# Reading the interface of a minibinder against RNA pyrophosphohydrolase

The starting design is a 75-residue, three-helix minibinder set against RNA pyrophosphohydrolase from Alphaproteobacteria. All structures and outcomes here are computed predictions, and none comes from an experiment.

Starting design: GLANMSTDTLEIKLAVLLYLYAKYYSTEEGVPTEEQRRRYSARGMTPAEQRRRVKRMRENILLDMAEIKAELARR

Target: MSKLPYRPCVGIMLLNASNKVWIGRRAMKRSVQQDEPGSWQMPQGGIDEGEDPLPAALRELEEETGISDVEVIGQTENWLTYDLPEHLVGKALKGKYCGQKQKWFAMRYLGNDSAIDLSKAEDDEFDDWRWEDAAQLPGLIVEFKRPVYEQVVEHFAHLTA

The binder's N-terminal loop lies against the target's D124. Helix 1 makes a varied set of contacts: its D8 pairs with target R7, its L18 rests on target L88 and A92, and its Y19 sits among target P85, V142, E143 and F144. Helices 2 and 3 meet a charged target loop running from K29 to E36.

Each mutant is made from, and compared with, the best design so far, called the baseline.

## Helix 1 and the contacts around it

Q: What does K13->N, in helix 1, do to the starting design?

A: The mutant ranks far higher and becomes the baseline. Lysine hydrogen-bonds to the backbone of target A27 and touches M28, whereas asparagine lies against target R26 and M28. The binder's M5 also gains contact with target A27. A likely reason is that a small, neutral side chain suits the space beside an arginine better than a long, positive one.

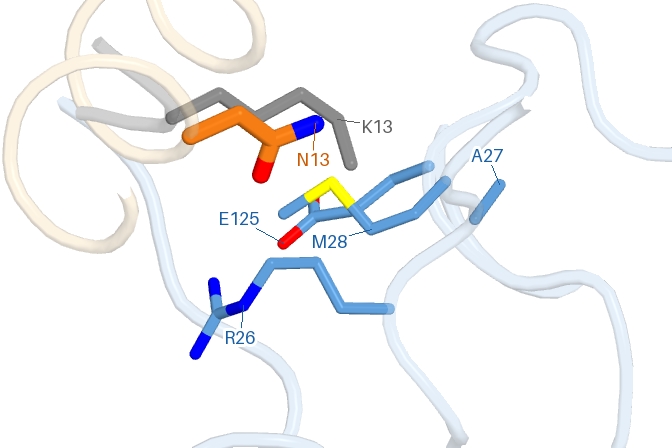
K13->N, with the old side chain in gray, the new one in orange, and target R26, A27, M28 and E125 in blue. In every panel, a dashed line is a polar contact in that particular model; the description keeps to bonds found in a majority of the models.

Q: How does S6->N/A22->L, in the N-terminal loop and helix 1, fare?

A: It ranks lower, so the baseline stands. Asparagine keeps serine's hydrogen bonds to target D123, and leucine presses on target H87, which alanine only grazes. These contacts do not explain the decline, and neither change can be singled out.

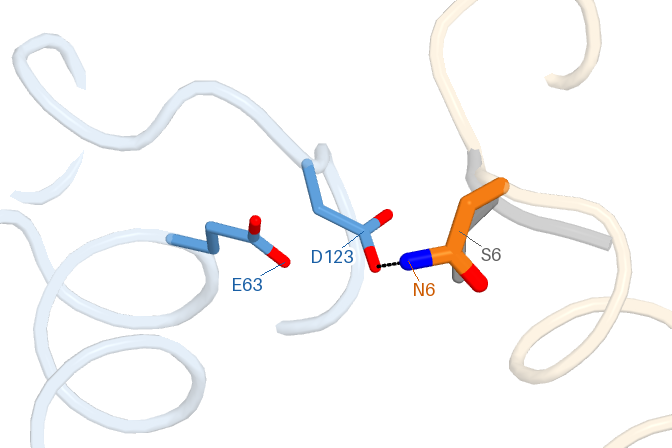
S6->N beside target E63 and D123.

Q: What follows from I12->H/Y19->V, both in helix 1?

A: The modelled interface deteriorates. Histidine adds a hydrogen bond to target K145, where isoleucine makes only faint contact. Valine still touches target P85, V142 and F144 but loses tyrosine's packing and hydrogen bond with E143. That loss may outweigh the gain, though either change could be responsible.

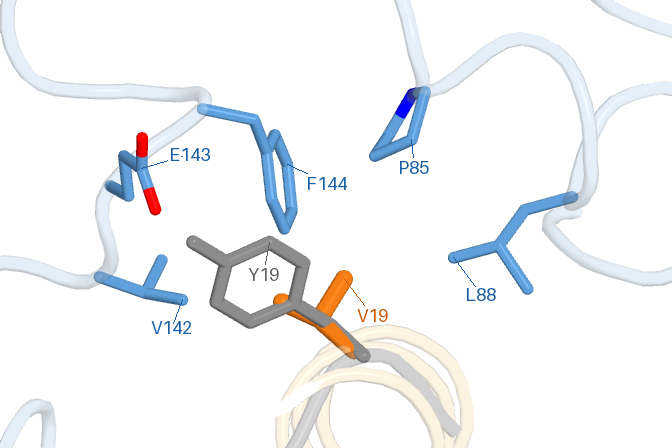
Y19->V among target P85, L88, V142, E143 and F144.

Q: E11->D/E67->D shortens one acidic side chain in helix 1 and another in helix 3. What is the result?

A: The modelled interface improves, and both changes enter the baseline. At position 11, a salt bridge to target K94 replaces a hydrogen bond to its backbone, and contact with target L93 is lost. Position 67 keeps its salt bridge to target R30 but gives up the one to K29. The binder's D8 also gains a hydrogen bond to the backbone of target G46. The new charge pair may help, but the credit belongs to the two changes together.

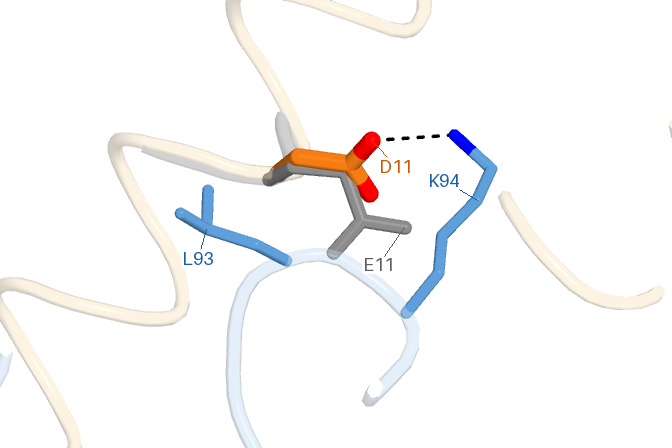
E11->D beside target L93 and K94.

Q: Where does I12->D, in helix 1, rank?

A: Higher, and it is carried forward. Isoleucine only brushes its surroundings, while aspartate forms salt bridges with the target's R26 and K145. The binder's N13 now hydrogen-bonds to that same arginine. Pairing with two positive groups appears to outweigh the nearby negative charge of target E125.

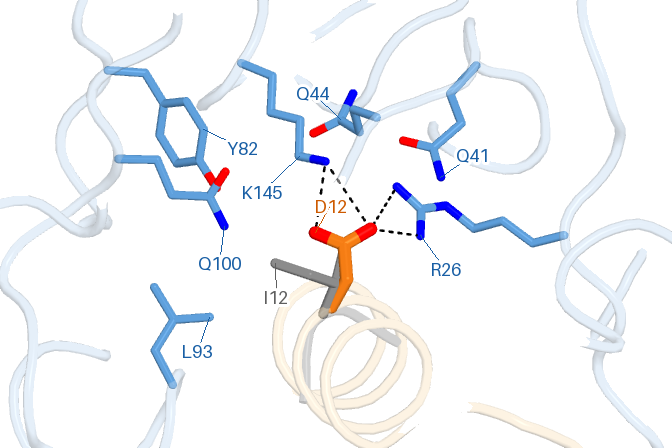
I12->D with nearby target residues, including R26, Y82, Q100 and K145.

Q: What happens with N13->W/Y19->M, both in helix 1?

A: The modelled interface deteriorates sharply. Tryptophan spreads over target R26, A27, M28 and E125 but lacks asparagine's hydrogen bond to R26. Methionine loses the bond to target E143, and the binder's S6 lets go of target D123. Added bulk seems a poor exchange for these polar contacts, although this mutant alone cannot divide the cost between its changes.

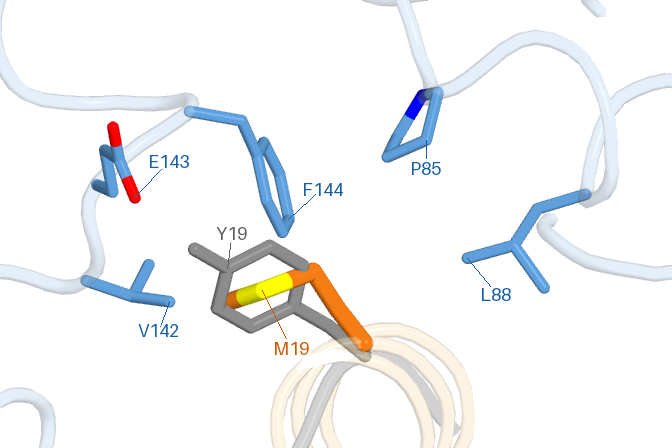
Y19->M among target P85, L88, V142, E143 and F144.

## The helix ends and the N-terminal loop

Q: Does D67->E, which restores the starting residue in helix 3, move the ranking?

A: It ranks about the same, and the baseline keeps D67. Glutamate forms salt bridges with both K29 and R30 of the target, while aspartate reaches only R30. The extra pair brings no evident benefit, perhaps because water competes well for charges on a flexible loop.

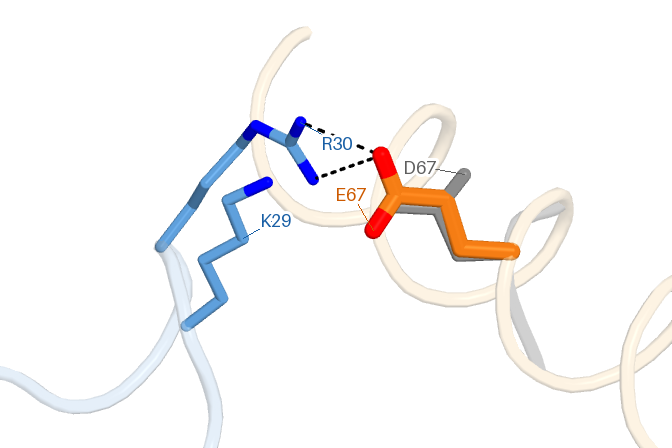
D67->E beside target K29 and R30.

Q: How does the design respond to M5->R in the N-terminal loop?

A: It ranks far lower. Arginine keeps methionine's contacts with target A27 and D124 and even hydrogen-bonds to their backbones, but the binder's N13 loses its bond to target R26. That loss, or the cost of partly burying a charge, may explain why the new hydrogen bonds do not pay off.

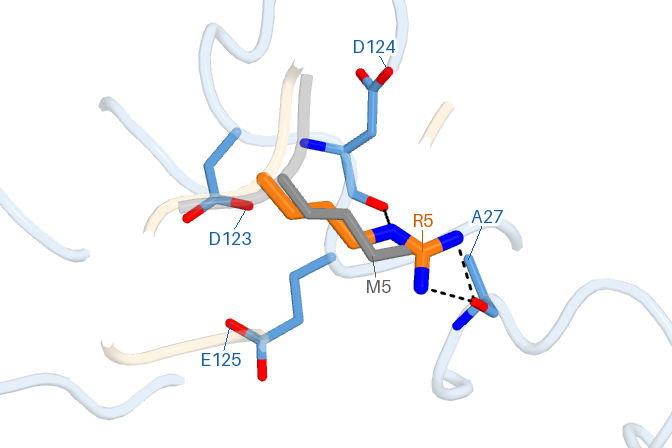
M5->R near target A27, D123, D124 and E125.

Q: What is the effect of A22->S, late in helix 1?

A: The ranking holds about level, and the change is not kept. Alanine scarcely reaches target H87, whereas serine touches it and forms a hydrogen bond. Elsewhere, the binder's R39 and M57 lose contact with target P37 and E36, respectively, so small gains and losses may cancel.

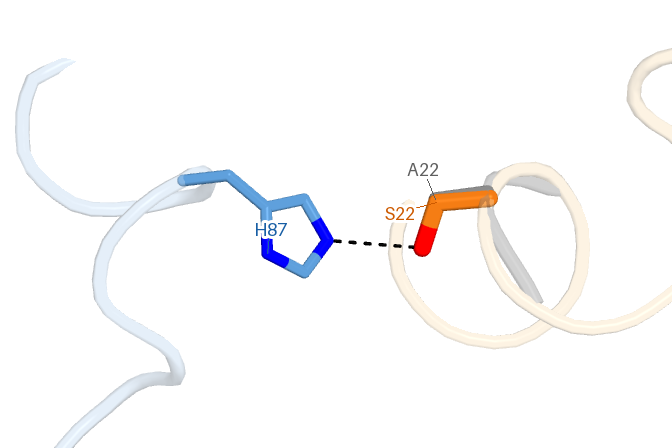
A22->S beside target H87.

Q: D67->G removes a side chain from helix 3. How does it compare?

A: The mutant ranks about even with the baseline, which stays in place. The salt bridge to target R30 disappears, and glycine makes no lasting contact with the target. Since glutamate, aspartate and glycine all rank alike, position 67 appears to contribute little.

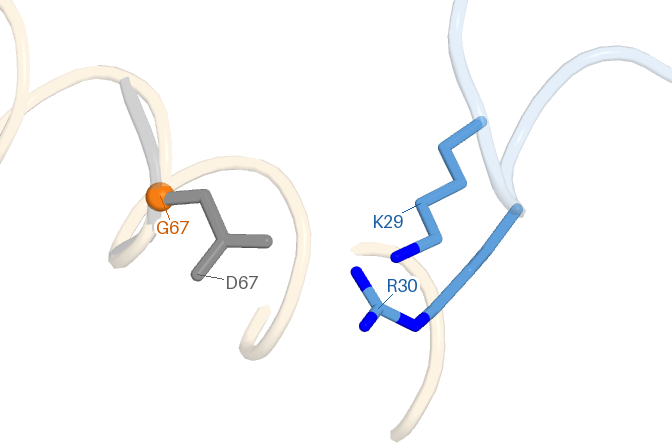
D67->G near target K29 and R30.

## The hydrophobic face of helix 1

Q: What does Y19->M do on its own?

A: The modelled interface deteriorates. Methionine lies against target V142, E143 and F144, but loses tyrosine's contact with P85 and its hydrogen bond to E143. A flexible chain probably cannot replace a ring tipped with a hydroxyl. The fall is smaller than for N13->W/Y19->M on the same baseline, suggesting that tryptophan adds a cost of its own.

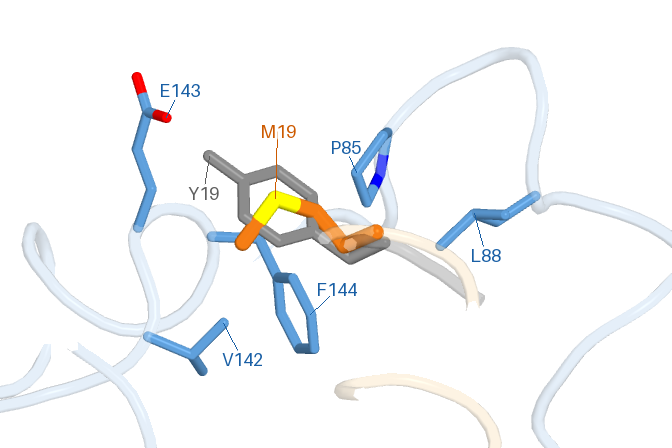
Y19->M with target P85, L88, V142, E143 and F144 around it.

Q: And Y19->G, at the same position?

A: This mutant also ranks lower. All of tyrosine's contacts with target P85, V142, E143 and F144 vanish, leaving a glancing touch on L88. Glycine also tends to destabilize helices. Valine, methionine and glycine all lack the ring and the hydrogen bond, so either feature, or both, may matter.

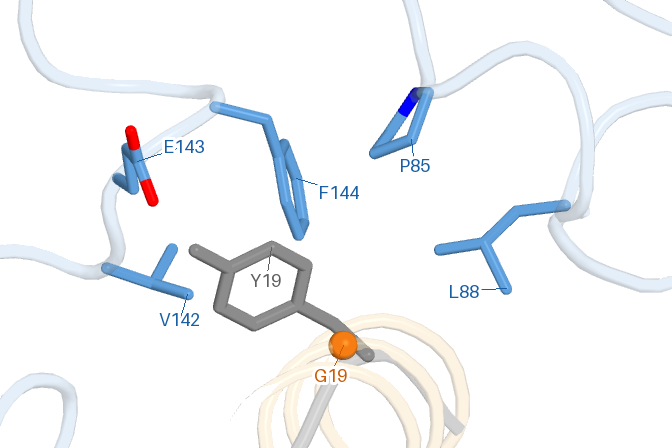
Y19->G facing target P85, L88, V142, E143 and F144.

Q: How does N13->K/L18->E, which adds two charges to helix 1, fare?

A: It ranks below the baseline. Lysine hydrogen-bonds to the backbones of target A27 and E125, but puts a positive charge near R26 in place of asparagine's bond to it. Glutamate keeps leucine's contact with target L88 while losing K91 and A92. Repulsion at position 13 would fit the K13->N result, and reduced packing at 18 may add to it.

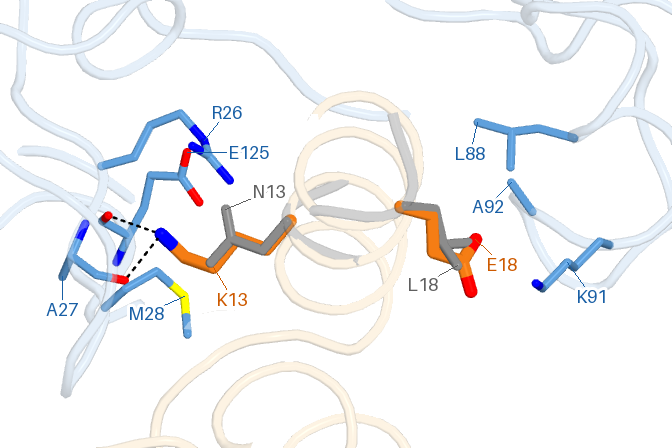
N13->K/L18->E with target R26, A27, M28, L88, K91, A92 and E125.

## Along the target's charged loops

Q: What comes of R56->S in helix 3?

A: The ranking is essentially unchanged, and the baseline keeps arginine. That side chain has no persistent partner on the target, and serine only skims target Q34. The position seems peripheral to the interface.

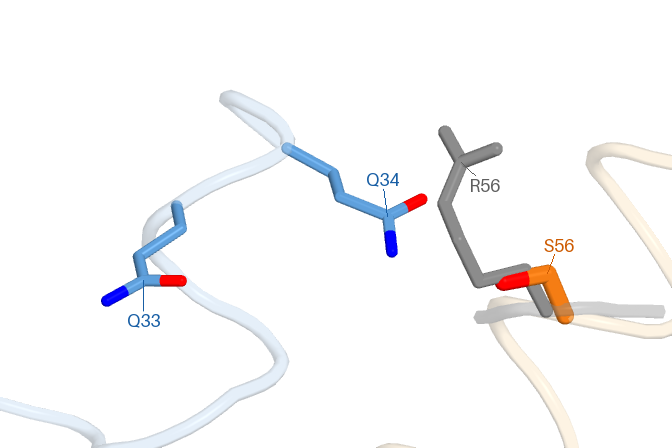
R56->S near target Q33 and Q34.

Q: D11->E restores the starting residue in helix 1. Where does it rank?

A: About level with the baseline, so D11 stays. Glutamate trades the salt bridge with target K94 for a hydrogen bond to its backbone and regains contact with target L93. The two arrangements look interchangeable here. Neither half of E11->D/E67->D matters much when reversed alone in this baseline, so the source of that pair's gain remains unresolved.

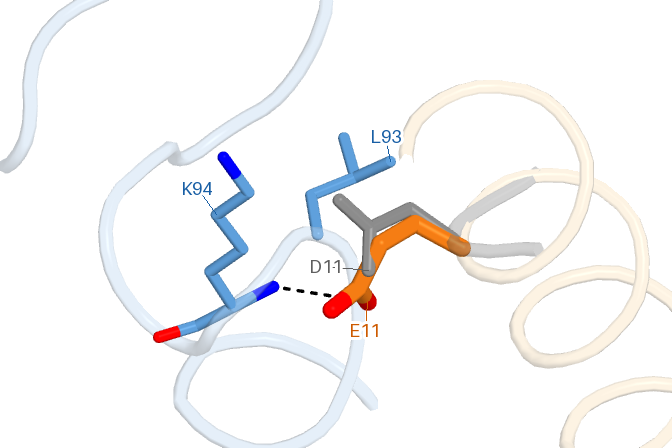
D11->E beside target L93 and K94.

Q: What does G1->N do at the binder's N-terminus?

A: It makes little difference to the ranking and is not adopted. Glycine's backbone hydrogen bond to target D124 gives way to a faint contact. The binder's N4 gains a hydrogen bond to the same aspartate, which may compensate.

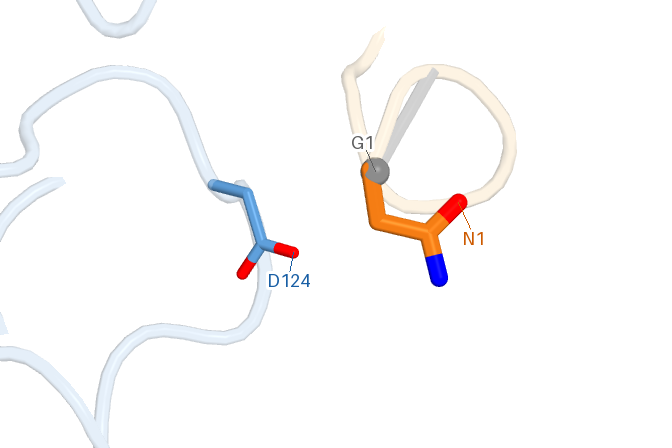
G1->N beside target D124.

Q: How does N4->E, in the same loop, compare?

A: The modelled interface neither improves nor deteriorates appreciably, and N4 stays. Both residues rest on target D124 and share a backbone-to-backbone hydrogen bond with it. That bond needs no particular side chain, which may be why a negative charge so close to the aspartate is tolerated.

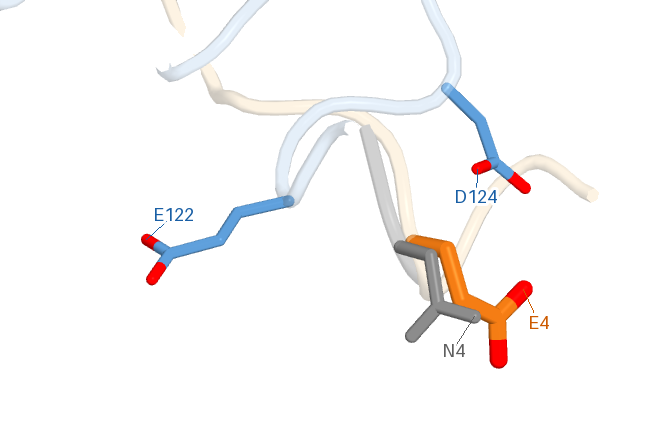
N4->E near target E122 and D124.

Q: What is the outcome of M5->V, one residue further along?

A: The mutant ranks far lower. Valine touches target D124 but no longer reaches A27. Further away, the binder's D11 loses its salt bridge to target K94, and its Y25 loses a hydrogen bond to target E36. Taken with M5->R, this suggests that position 5 needs both length and a nonpolar character.

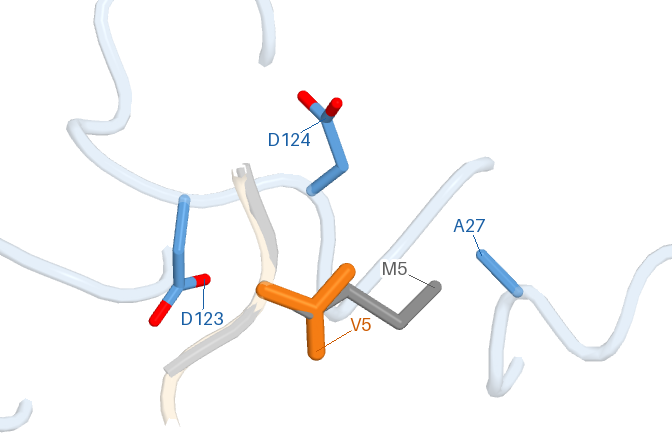
M5->V near target A27, D123 and D124.

Q: What does N13->F/L63->S, in helices 1 and 3, produce?

A: The modelled interface deteriorates. Phenylalanine covers target R26, A27, M28 and E125 but forfeits the hydrogen bond to R26, as tryptophan does. Serine, like leucine, still touches target R30. Position 13 is the more plausible cause, though the two changes are not tested separately.

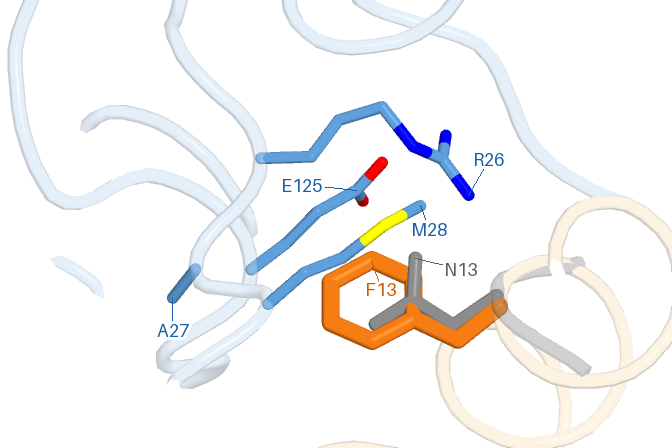
N13->F among target R26, A27, M28 and E125.

## The interface as a whole

The best design carries E11->D/I12->D/K13->N/E67->D. It ranks far higher than the start, and its interface is predicted with confidence.

Final design: GLANMSTDTLDDNLAVLLYLYAKYYSTEEGVPTEEQRRRYSARGMTPAEQRRRVKRMRENILLDMADIKAELARR

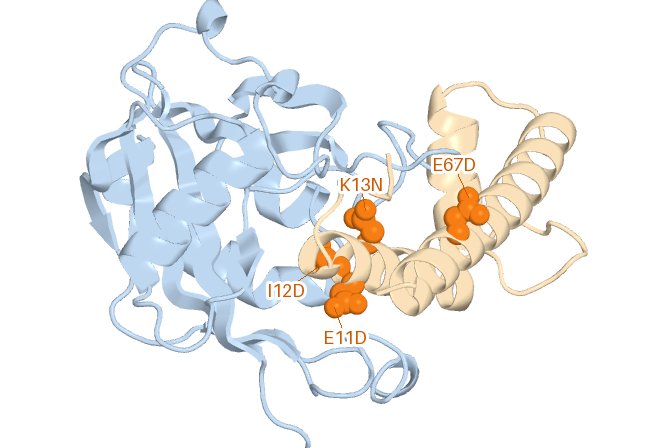
The final complex, with the target in pale blue, the binder in pale orange, and the side chains that differ from the start as orange spheres.

The predictions favor a binder that meets the target's R26 with two short polar side chains: an aspartate at position 12, which also pairs with target K145, and a neutral asparagine at 13. Designs with lysine or a large aromatic residue at 13 rank lower, although the aromatics appear only alongside other changes.

They also favor a long, nonpolar methionine at position 5, spanning target A27 and D124; both the shorter valine and the charged arginine cost a great deal. At 19 they prefer tyrosine, which lies against target P85, V142 and F144 while hydrogen-bonding to E143, over smaller or more flexible residues. Keeping leucine at 18 is consistent with the rankings, on weaker evidence.

Binder positions 1, 4, 56 and 67 accept the single changes tried, 11 takes either acidic residue, and 22 takes alanine or serine. Extra hydrogen bonds or salt bridges do not by themselves improve the modelled interface. What the predictions favor is matching size and charge at positions 5, 12, 13 and 19, and avoiding changes that give up those matches for contacts elsewhere.